Designing a minibinder against a TetR/AcrR family regulator

The surface this binder covers is a long, mostly helical stretch of a TetR/AcrR family transcriptional regulator from Pseudomonadota, with both hydrophobic and charged side chains. The binder has 64 residues in two helices. All structures here are computed, and each verdict on binding is a prediction drawn from a modeled interface, not a measurement.

Target: MIQRPIRYHPFDLAALDSLSAFVIAEAMASKAQKSRTRLDPAERRRSILDHAAEMVGRDGVAAISMDSIAQAAGVSKSLVYNYFPNLEVLLSELLERELRMLRREQNEAAKGAETFEGLVRGITHAYIKYIDERGLIIDRLQAEPSLSAVHDPTEYGRDAAVDYLAEIIGKHLDLPPDIAQAGVDISFGLPASAGMYLLRDQSRHTMSWQQVEDITVKMIVGAILSLKDDYIRNQQSLPSE

Starting binder: MSFKEDLAIFQKYLKFMEKVDEFHEFIKDAKLGGMSPEEIEEIREKFEKKVKKFVKTLRELLRQ

Folding the sequences together gives this model.
């Protein structure tokens, strides 16, 4: 499942860029000061998460413990506890990081899309690529009951991207808001399914990566159009054509 | 607004959320680097005000 952040129009982006640049410059100066030590805390924290990600992607969540992560990262278990008070927090922070990484890749792949199909293709492409390169990290973590409510600490960002897209779709297809939201939310589960399909027993499927992407995009677009046919009489087509 | 125009604004929204992600990562790094909770909260509050204003503006644009 993809986190759904809220993004905003850049009328204030220059001010945010200035604040971000100032804050980033202070962090770089602080990091230079800390580089007199062997490893700075931020770098060590990221390394621990990197090893946990590899383990989840390769072996699944059941193989993960604070001890096994420490062994994989080449650090003591007590050091891991300095950064993460328990496994649930560690896995929650791993999930948040992986979702941010996926979101960045999806935004880049969909950059400049002028049609719904183009947006869907970018989102789908990046997700399939993510799973091909990293395995089922996000999907395995999201299946954990203790992690089912993971959110970015800022409530303004993540949960509304699907709602925002659904408002756009509902507006242009004249769909009731709740139908548009459900349709977009459900259908955008298909990119993950496509990635899992491609990982399933390679000897049993005959389709290329590109063929699966194309089918997935057609299914998402077709599902949304089907909602239009059921609830609203003929209106203009989705801009993908 | 046309679908293309709404989509372009949506993509600017998505790009801005990458900056929000960068800010949150910076805050985690700053906390590990010893920035005081008071300084962190002051910076967070300023950032959240700007995010809230931007989201409000986008919602108004979409509903036109």
């Amino acid at each position: 499942m993809i986190q759904r952040p809220i993004r905003y129009h850049p009328f204030d982006l220059a001010a945010l860029d200035s604040l971000s640049a100032f804050v980033i410059a202070e962090a770089m100066a602080s990091k230079a000061q800390k580089s007199r030590t062997r490893l700075d805390p931020a770098e060590r924290r990221r390394s621990i998460l990197d090893h946990a990600a590899e383990m989840v992607g390769r072996d699944g969540v059941a193989a993960i413990s604070m001890d096994s992560i420490a062994q994989a990262a080449g650090v003591s278990k007590s050091l891991v506890y300095n950064y993460f008070p328990n496994l649930e927090v560690l896995l929650s922070e791993l999930l948040e990081r992986e979702l941010r990484m996926l979101r960045r890749e999806q935004n880049e792949a969909a950059k400049g899309a002028e049609t719904f199909e183009g947006l869907v293709r970018g989102i789908t492409h990046a997700y399939i690529k993510y799973i091909d390169e990293r395995g089922l990290i996000i999907d395995r973590l999201q299946a954990e009951p203790s992690l089912s409510a993971v959110h970015d600490p800022t409530e303004y960002g993540r949960d509304a991207a699907v709602d925002y897209l659904a408002e756009i779709i509902g507006k242009h297809l004249d769909l009731p808001p709740d139908i548009a939201q459900a349709g977009v939310d459900i259908s955008f589960g298909l990119p993950a399914s496509a990635g899992m399909y491609l990982l399933r027993d390679q000897s049993r499927h005959t389709m290329s990566w590109q063929q699966v992407e194309d089918i997935t995009v057609k299914m998402i677009v077709g599902a949304i159009l089907s909602l239009k046919d059921d609830y609203i009489r003929n209106q203009q087509s989705l801009p993908s054509e | 607004m046309s679908f293309k125009e709404d989509l372009a604004i949506f993509q600017k929204y998505l790009k801005f959320m990458e900056k929000v992600d960068e800010f949150h990562e910076f805050i985690k790094d700053a906390k590990l680097g010893g920035m005081s909770p008071e300084e962190i909260e002051e910076i967070r509050e300023k950032f959240e005000k700007k995010v809230k204003k931007f989201v409000k503006t986008l919602r108004e644009l979409l509903r036109q």

Each variant is built on, and compared with, the best design so far. Replaced residues belong to the binder, and the residues they touch belong to the target.

What follows from glutamate in place of Lys4, which forms a salt bridge with Glu114, and isoleucine in place of Leu14, which packs against Asn107 and shares a backbone hydrogen bond with it?

Prediction: A large loss. Glu4 now sits beside the like-charged Glu114, Ile14 loses the hydrogen bond, and the binder shifts. Repulsion is a likely cause, though neither replacement is tested alone.

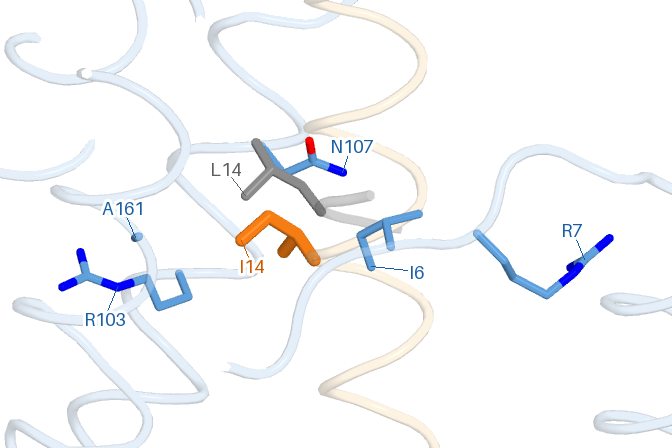
Isoleucine (orange) in place of Leu14 (gray), with target residues in blue, including Arg103 and Asn107. Each close-up shows one of several predicted models, with close polar atoms joined by dashes; the text follows the consensus of the predictions, so the two can differ.

Tyr13 rests on Ala161 and Tyr164, while Asp21 touches Arg100 and pairs with Arg103. How does the binder fare with isoleucine in place of Tyr13 and histidine in place of Asp21?

Prediction: Predicted binding is weaker. In a shifted pose, Ile13 keeps only Tyr164, and His21 hydrogen-bonds to Arg100 but loses the salt bridge. Giving up either the broad ring or the negative charge could be responsible.

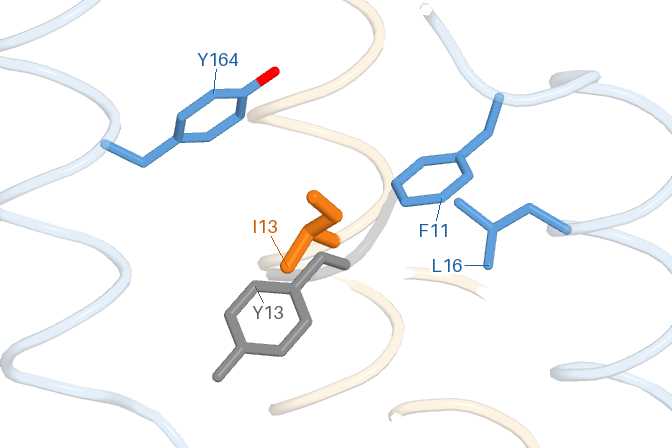
Isoleucine in place of Tyr13, old binder overlaid on the new pose, with target Phe11, Leu16 and Tyr164.

What about aspartate in place of Glu22, which has no steady partner, and histidine in place of Val55, which grazes Tyr156?

Prediction: The pair is predicted to stabilize the complex and is carried forward. The binder repositions, and Asp22 forms a salt bridge with Arg104, as does the binder's Glu18. His55 packs against Tyr156 and Tyr164 and hydrogen-bonds to the latter, probably because its polar ring reaches farther than valine. Either replacement may contribute.

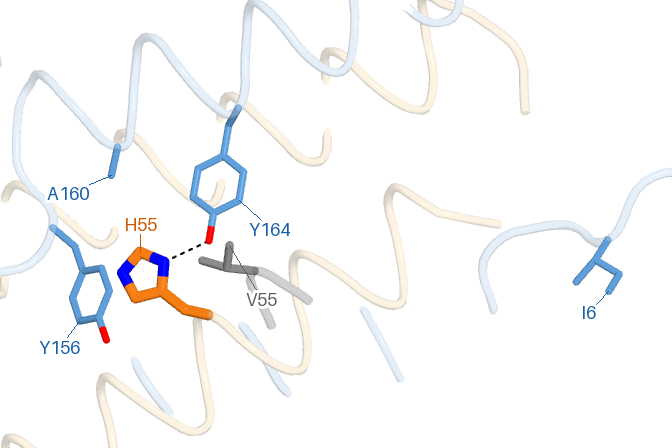
Histidine in place of Val55, with target Tyr156, Ala160 and Tyr164.

Lys15 skims Asn107, Lys19 lies on Ser20, Val23 and Ile24, and Glu25 pairs with Arg45 and Arg100. What comes of glutamate in place of Lys15, arginine in place of Lys19 and aspartate in place of Glu25?

Prediction: Little changes, and the variant is set aside. Glu15 stays marginal, Arg19 keeps Val23 and Ile24, and the shorter Asp25 pairs only with Arg100. The bridge to Arg45 appears dispensable here.

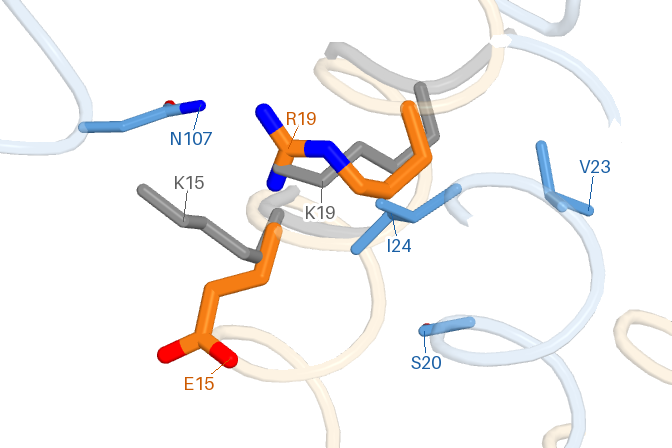
Arginine in place of Lys19 and glutamate in place of Lys15, with target Ser20, Val23, Ile24 and Asn107.

Val20 hardly meets Val23, while Leu62 packs against Tyr164 and Ile168 and makes backbone hydrogen bonds with Tyr8 and Lys171. What happens with leucine in place of Val20 and tryptophan in place of Leu62?

Prediction: This variant is less likely to bind, by the model. The pose moves and Leu20 reaches Tyr156, but Trp62 trades all the leucine's partners for His9. Its ring may be too bulky for the old site.

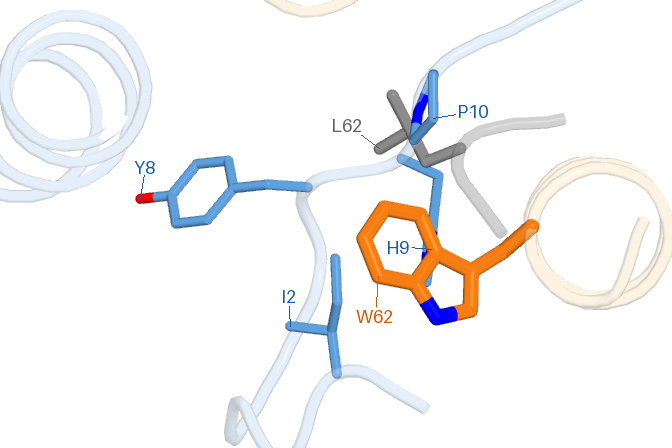
Tryptophan in place of Leu62, old binder overlaid on the new pose, with target Tyr8, His9 and Pro10.

Phe3 nestles among Thr115, Phe116, Ile168, Ile169 and His172, and Leu7 touches Ala113, Glu114, Thr115 and Leu119. What is the effect of methionine in place of Phe3 and phenylalanine in place of Leu7?

Prediction: Predicted binding holds level, so neither is kept. Met3 retains only His172, while Phe7 extends to Phe116, Leu165 and Ile168. The new ring may cover some of the surface the old one leaves.

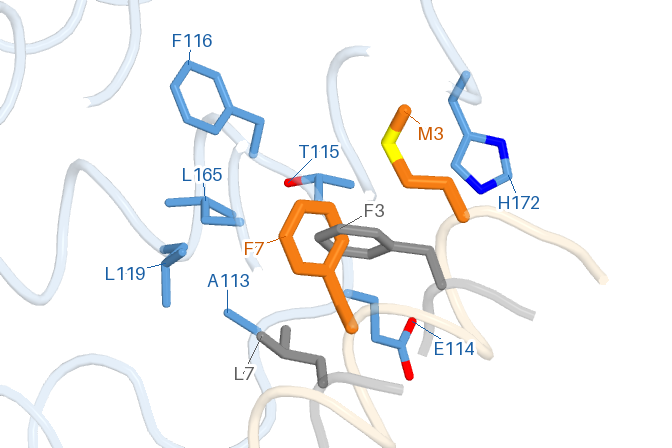
Phenylalanine in place of Leu7 and methionine in place of Phe3, with target residues including Phe116, Leu165 and His172.

Phe10 sits among Leu119, Ala161, Tyr164, Leu165 and Ile168. Glu18 bonds with Arg104 and Asn107, and Asp29 pairs with Lys34. How do tyrosine in place of Phe10 and leucines in place of Glu18 and Asp29 compare?

Prediction: There is no clear gain or loss, and none is adopted. The pose shifts, but Tyr10 keeps the same neighbors. Leu18 packs against Arg103, Arg104 and Asn107, and Leu29 against Phe22, Ala25 and Ala42, perhaps offsetting the lost salt bridges.

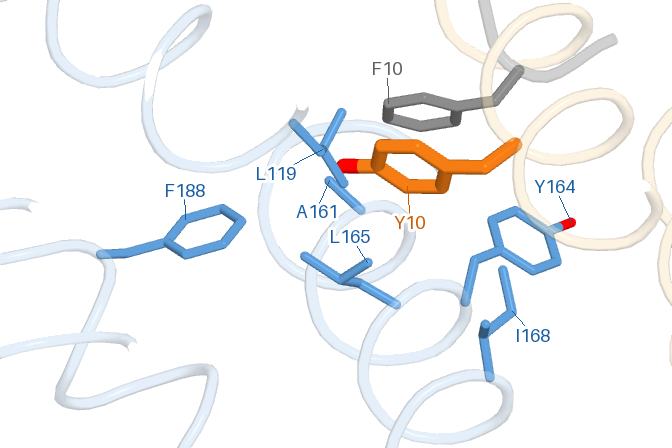
Tyrosine in place of Phe10, with target residues including Leu119, Tyr164 and Leu165.

What results from alanine in place of Asp29, the partner of Lys34, threonine in place of Ile43, which has no steady contact, and leucine in place of Val51, which touches Tyr156?

Prediction: The model gives a loss. Ala29 has no lasting contact, Thr43 grazes Glu26, and Leu51 stays on Tyr156. Leucine at 29 also gives up the salt bridge, so that alone is a poor explanation, but alanine adds no packing in return.

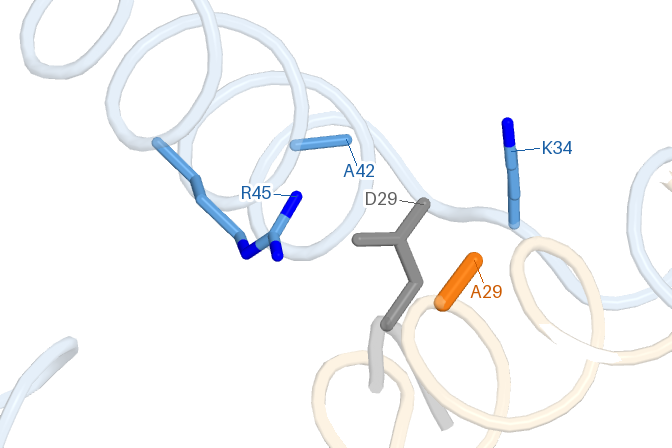
Alanine in place of Asp29, with target Lys34, Ala42 and Arg45.

Glu5 has no steady partner, and Lys19 lies along Ser20, Val23 and Ile24. What do glutamine in place of Glu5 and leucine in place of Lys19 do?

Prediction: They leave predicted binding about the same and are dropped. Gln5 stays free, and Leu19 settles against the target's Leu19 and Ser20. Binder position 19 seems to need a carbon chain more than a charge.

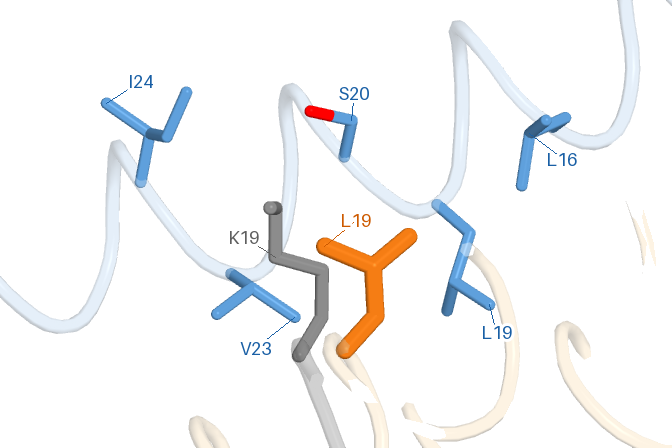
Leucine in place of Lys19, with target Leu19, Ser20, Val23 and Ile24.

How about tyrosine in place of Phe3, in its niche by Phe116 and Ile168, with isoleucine in place of Lys53, which brushes Leu19?

Prediction: The result is effectively a tie, and the best design so far stands. Tyr3 loses Ile169 but hydrogen-bonds to the backbone of Phe116, and Ile53 packs against Leu19. New contacts need not bring a predicted gain.

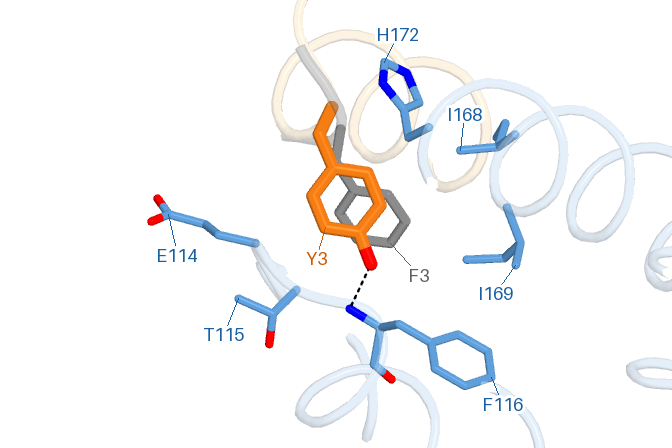
Tyrosine in place of Phe3, with target residues including Phe116, Ile168 and Ile169.

Tyr13 covers Ala160, Ala161 and Tyr164 and hydrogen-bonds to the backbone of Tyr156. His24 touches Thr154, and Lys53 brushes Leu19. What happens with phenylalanine in place of Tyr13, aspartate in place of His24 and glutamate in place of Lys53?

Prediction: Predicted binding is stronger, and all three are carried forward. Phe13 keeps the packing without the hydrogen bond, suggesting that the ring matters more than the hydroxyl. Asp24 has no steady contact and Glu53 remains marginal, so the contacts do not explain the gain.

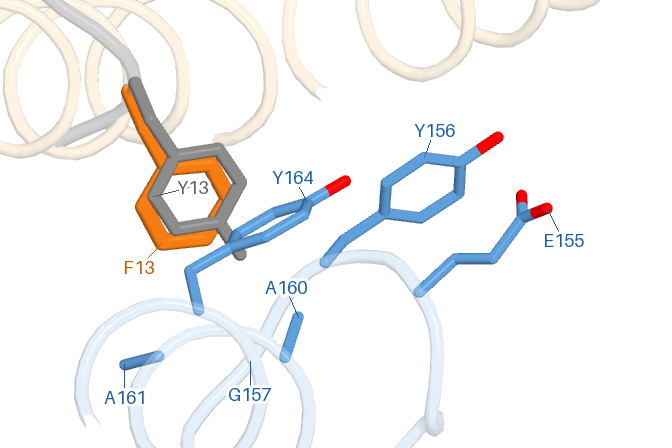
Phenylalanine in place of Tyr13, with target Tyr156, Ala160, Ala161 and Tyr164.

Phe3 still occupies its niche, Met17 touches Tyr156, and Phe26 touches Lys31. What comes of leucine in place of Phe3, glutamine in place of Met17 and tyrosine in place of Phe26?

Prediction: The complex is predicted to be about as stable, and the variant is not kept. Leu3 holds only His172, Gln17 hydrogen-bonds to the backbone of Tyr156, and Tyr26 to Ser30. These bonds may compensate, or the ring at 3 may matter less than it appears to.

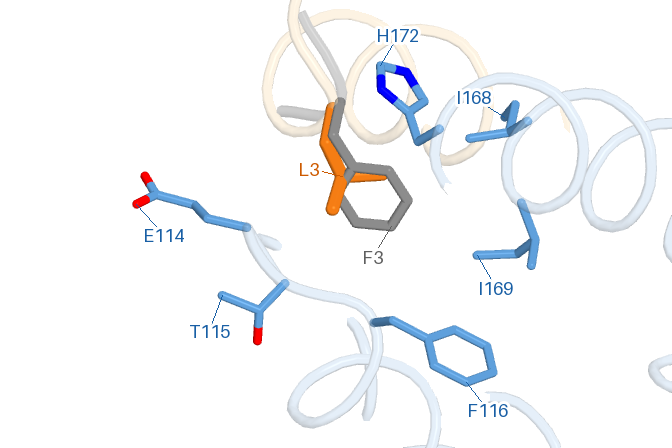
Leucine in place of Phe3, with target residues including Phe116, Ile168 and His172.

Leu7 lies on Ala113, Glu114 and Thr115, Leu32 on Pro41, Arg45 and Tyr83, and Leu58 on Tyr164. What follows from histidine in place of Leu7 and glutamates in place of Leu32 and Leu58?

Prediction: Predicted binding is far weaker, and the model cannot place the binder reliably. New contacts therefore cannot be read. Burying polar groups where leucines sat is probably costly, but no single replacement can be blamed.

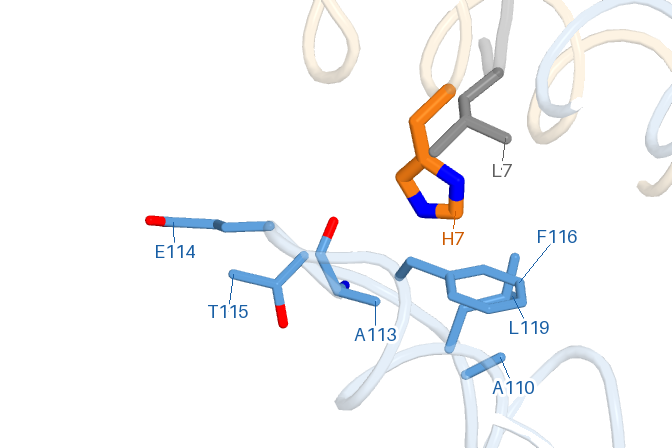
Histidine in place of Leu7, with target residues including Ala113, Glu114 and Thr115.

Phe10 fills the hollow by Leu119 and Tyr164, Phe16 covers Ser20 and Val23, and Glu18 bonds with Arg104 and Asn107. How do leucines in place of Phe10 and Phe16 and arginine in place of Glu18 fare?

Prediction: Together they are predicted to destabilize the complex. In a shifted pose, Leu10 keeps only Tyr164 and Leu165, Leu16 merely grazes the target's Leu16, and Arg18 pairs with Glu108. The smaller leucines probably fill the space of the rings poorly.

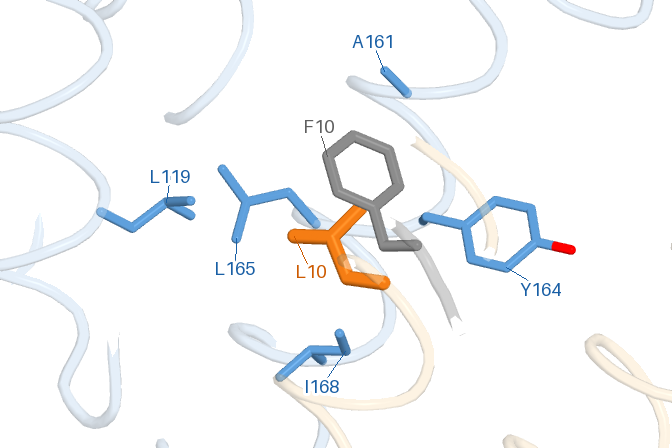
Leucine in place of Phe10, with target Leu119, Ala161, Tyr164, Leu165 and Ile168.

What about methionines in place of Asp29, now just skimming Ala42, and Phe54, which packs against Leu16 and Leu19?

Prediction: This is a predicted loss. The binder shifts, and Met29 packs against Ala42 while Met54 finds no steady partner. Since hydrophobic leucine is tolerated at 29 in another variant, the missing ring at 54 is the likelier cause.

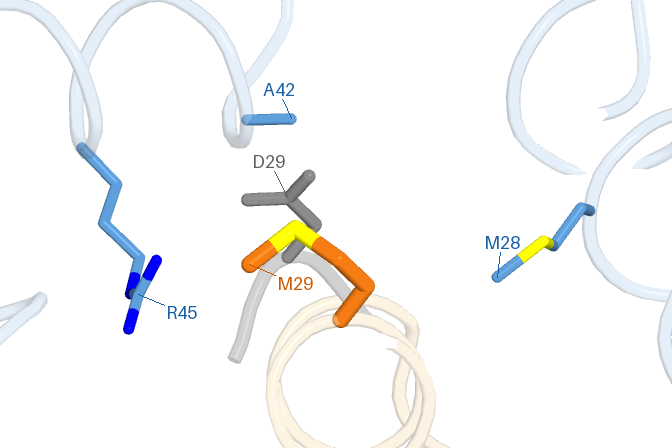
Methionine in place of Asp29, with target Met28, Ala42 and Arg45.

Lys15 barely reaches Asn107, and Met17 rests on Tyr156. What is the effect of methionine in place of Lys15 and glutamine in place of Met17?

Prediction: Predicted binding hardly moves, and neither is retained. Met15 stays at the fringe, while Gln17 packs against Arg103 instead. Both positions seem tolerant.

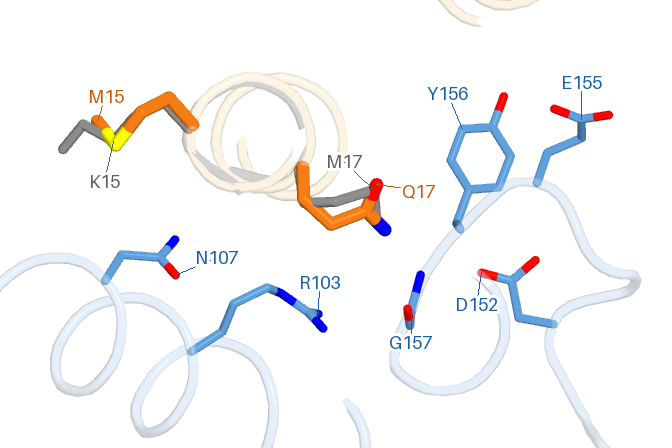
Glutamine in place of Met17 and methionine in place of Lys15, with target Arg103, Asn107 and Tyr156.

The best design overall differs from the start by Phe13, Asp22, Asp24, Glu53 and His55. Its predicted binding is stronger, and the model is confident of the interface.

Final binder: MSFKEDLAIFQKFLKFMEKVDDFDEFIKDAKLGGMSPEEIEEIREKFEKKVKEFHKTLRELLRQ

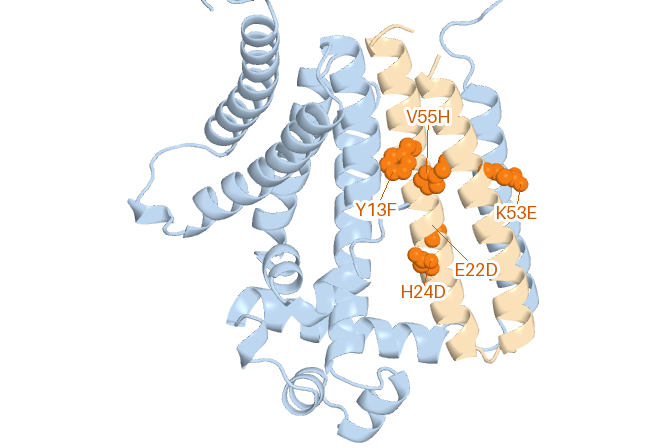
The final complex, target pale blue and binder pale orange, with side chains that differ from the start as orange spheres.

The predictions favor a hydrophobic core against the target's Tyr164 and its neighbors: aromatic rings at binder positions 10 and 13, leucines at 58 and 62, and histidine at 55 for packing and a hydrogen bond. They also favor keeping binder Leu7 or a phenylalanine there, Leu32 against the target's Pro41 and Tyr83, and binder Phe16 and Phe54 over the target's helix from Leu16 to Val23. Around this core, they favor complementary charges, with binder Lys4 beside the target's Glu114 and acids at 21 and 22 facing its Arg103 and Arg104. Binder positions 3, 15, 17 and 19 allow more freedom.

Because replacements come in groups, these preferences are inferences. The predictions argue against an acid facing the target's Glu114, polar groups at the binder's leucine contacts, non-aromatic side chains at 10, 13, 16 and 54, and tryptophan at 62.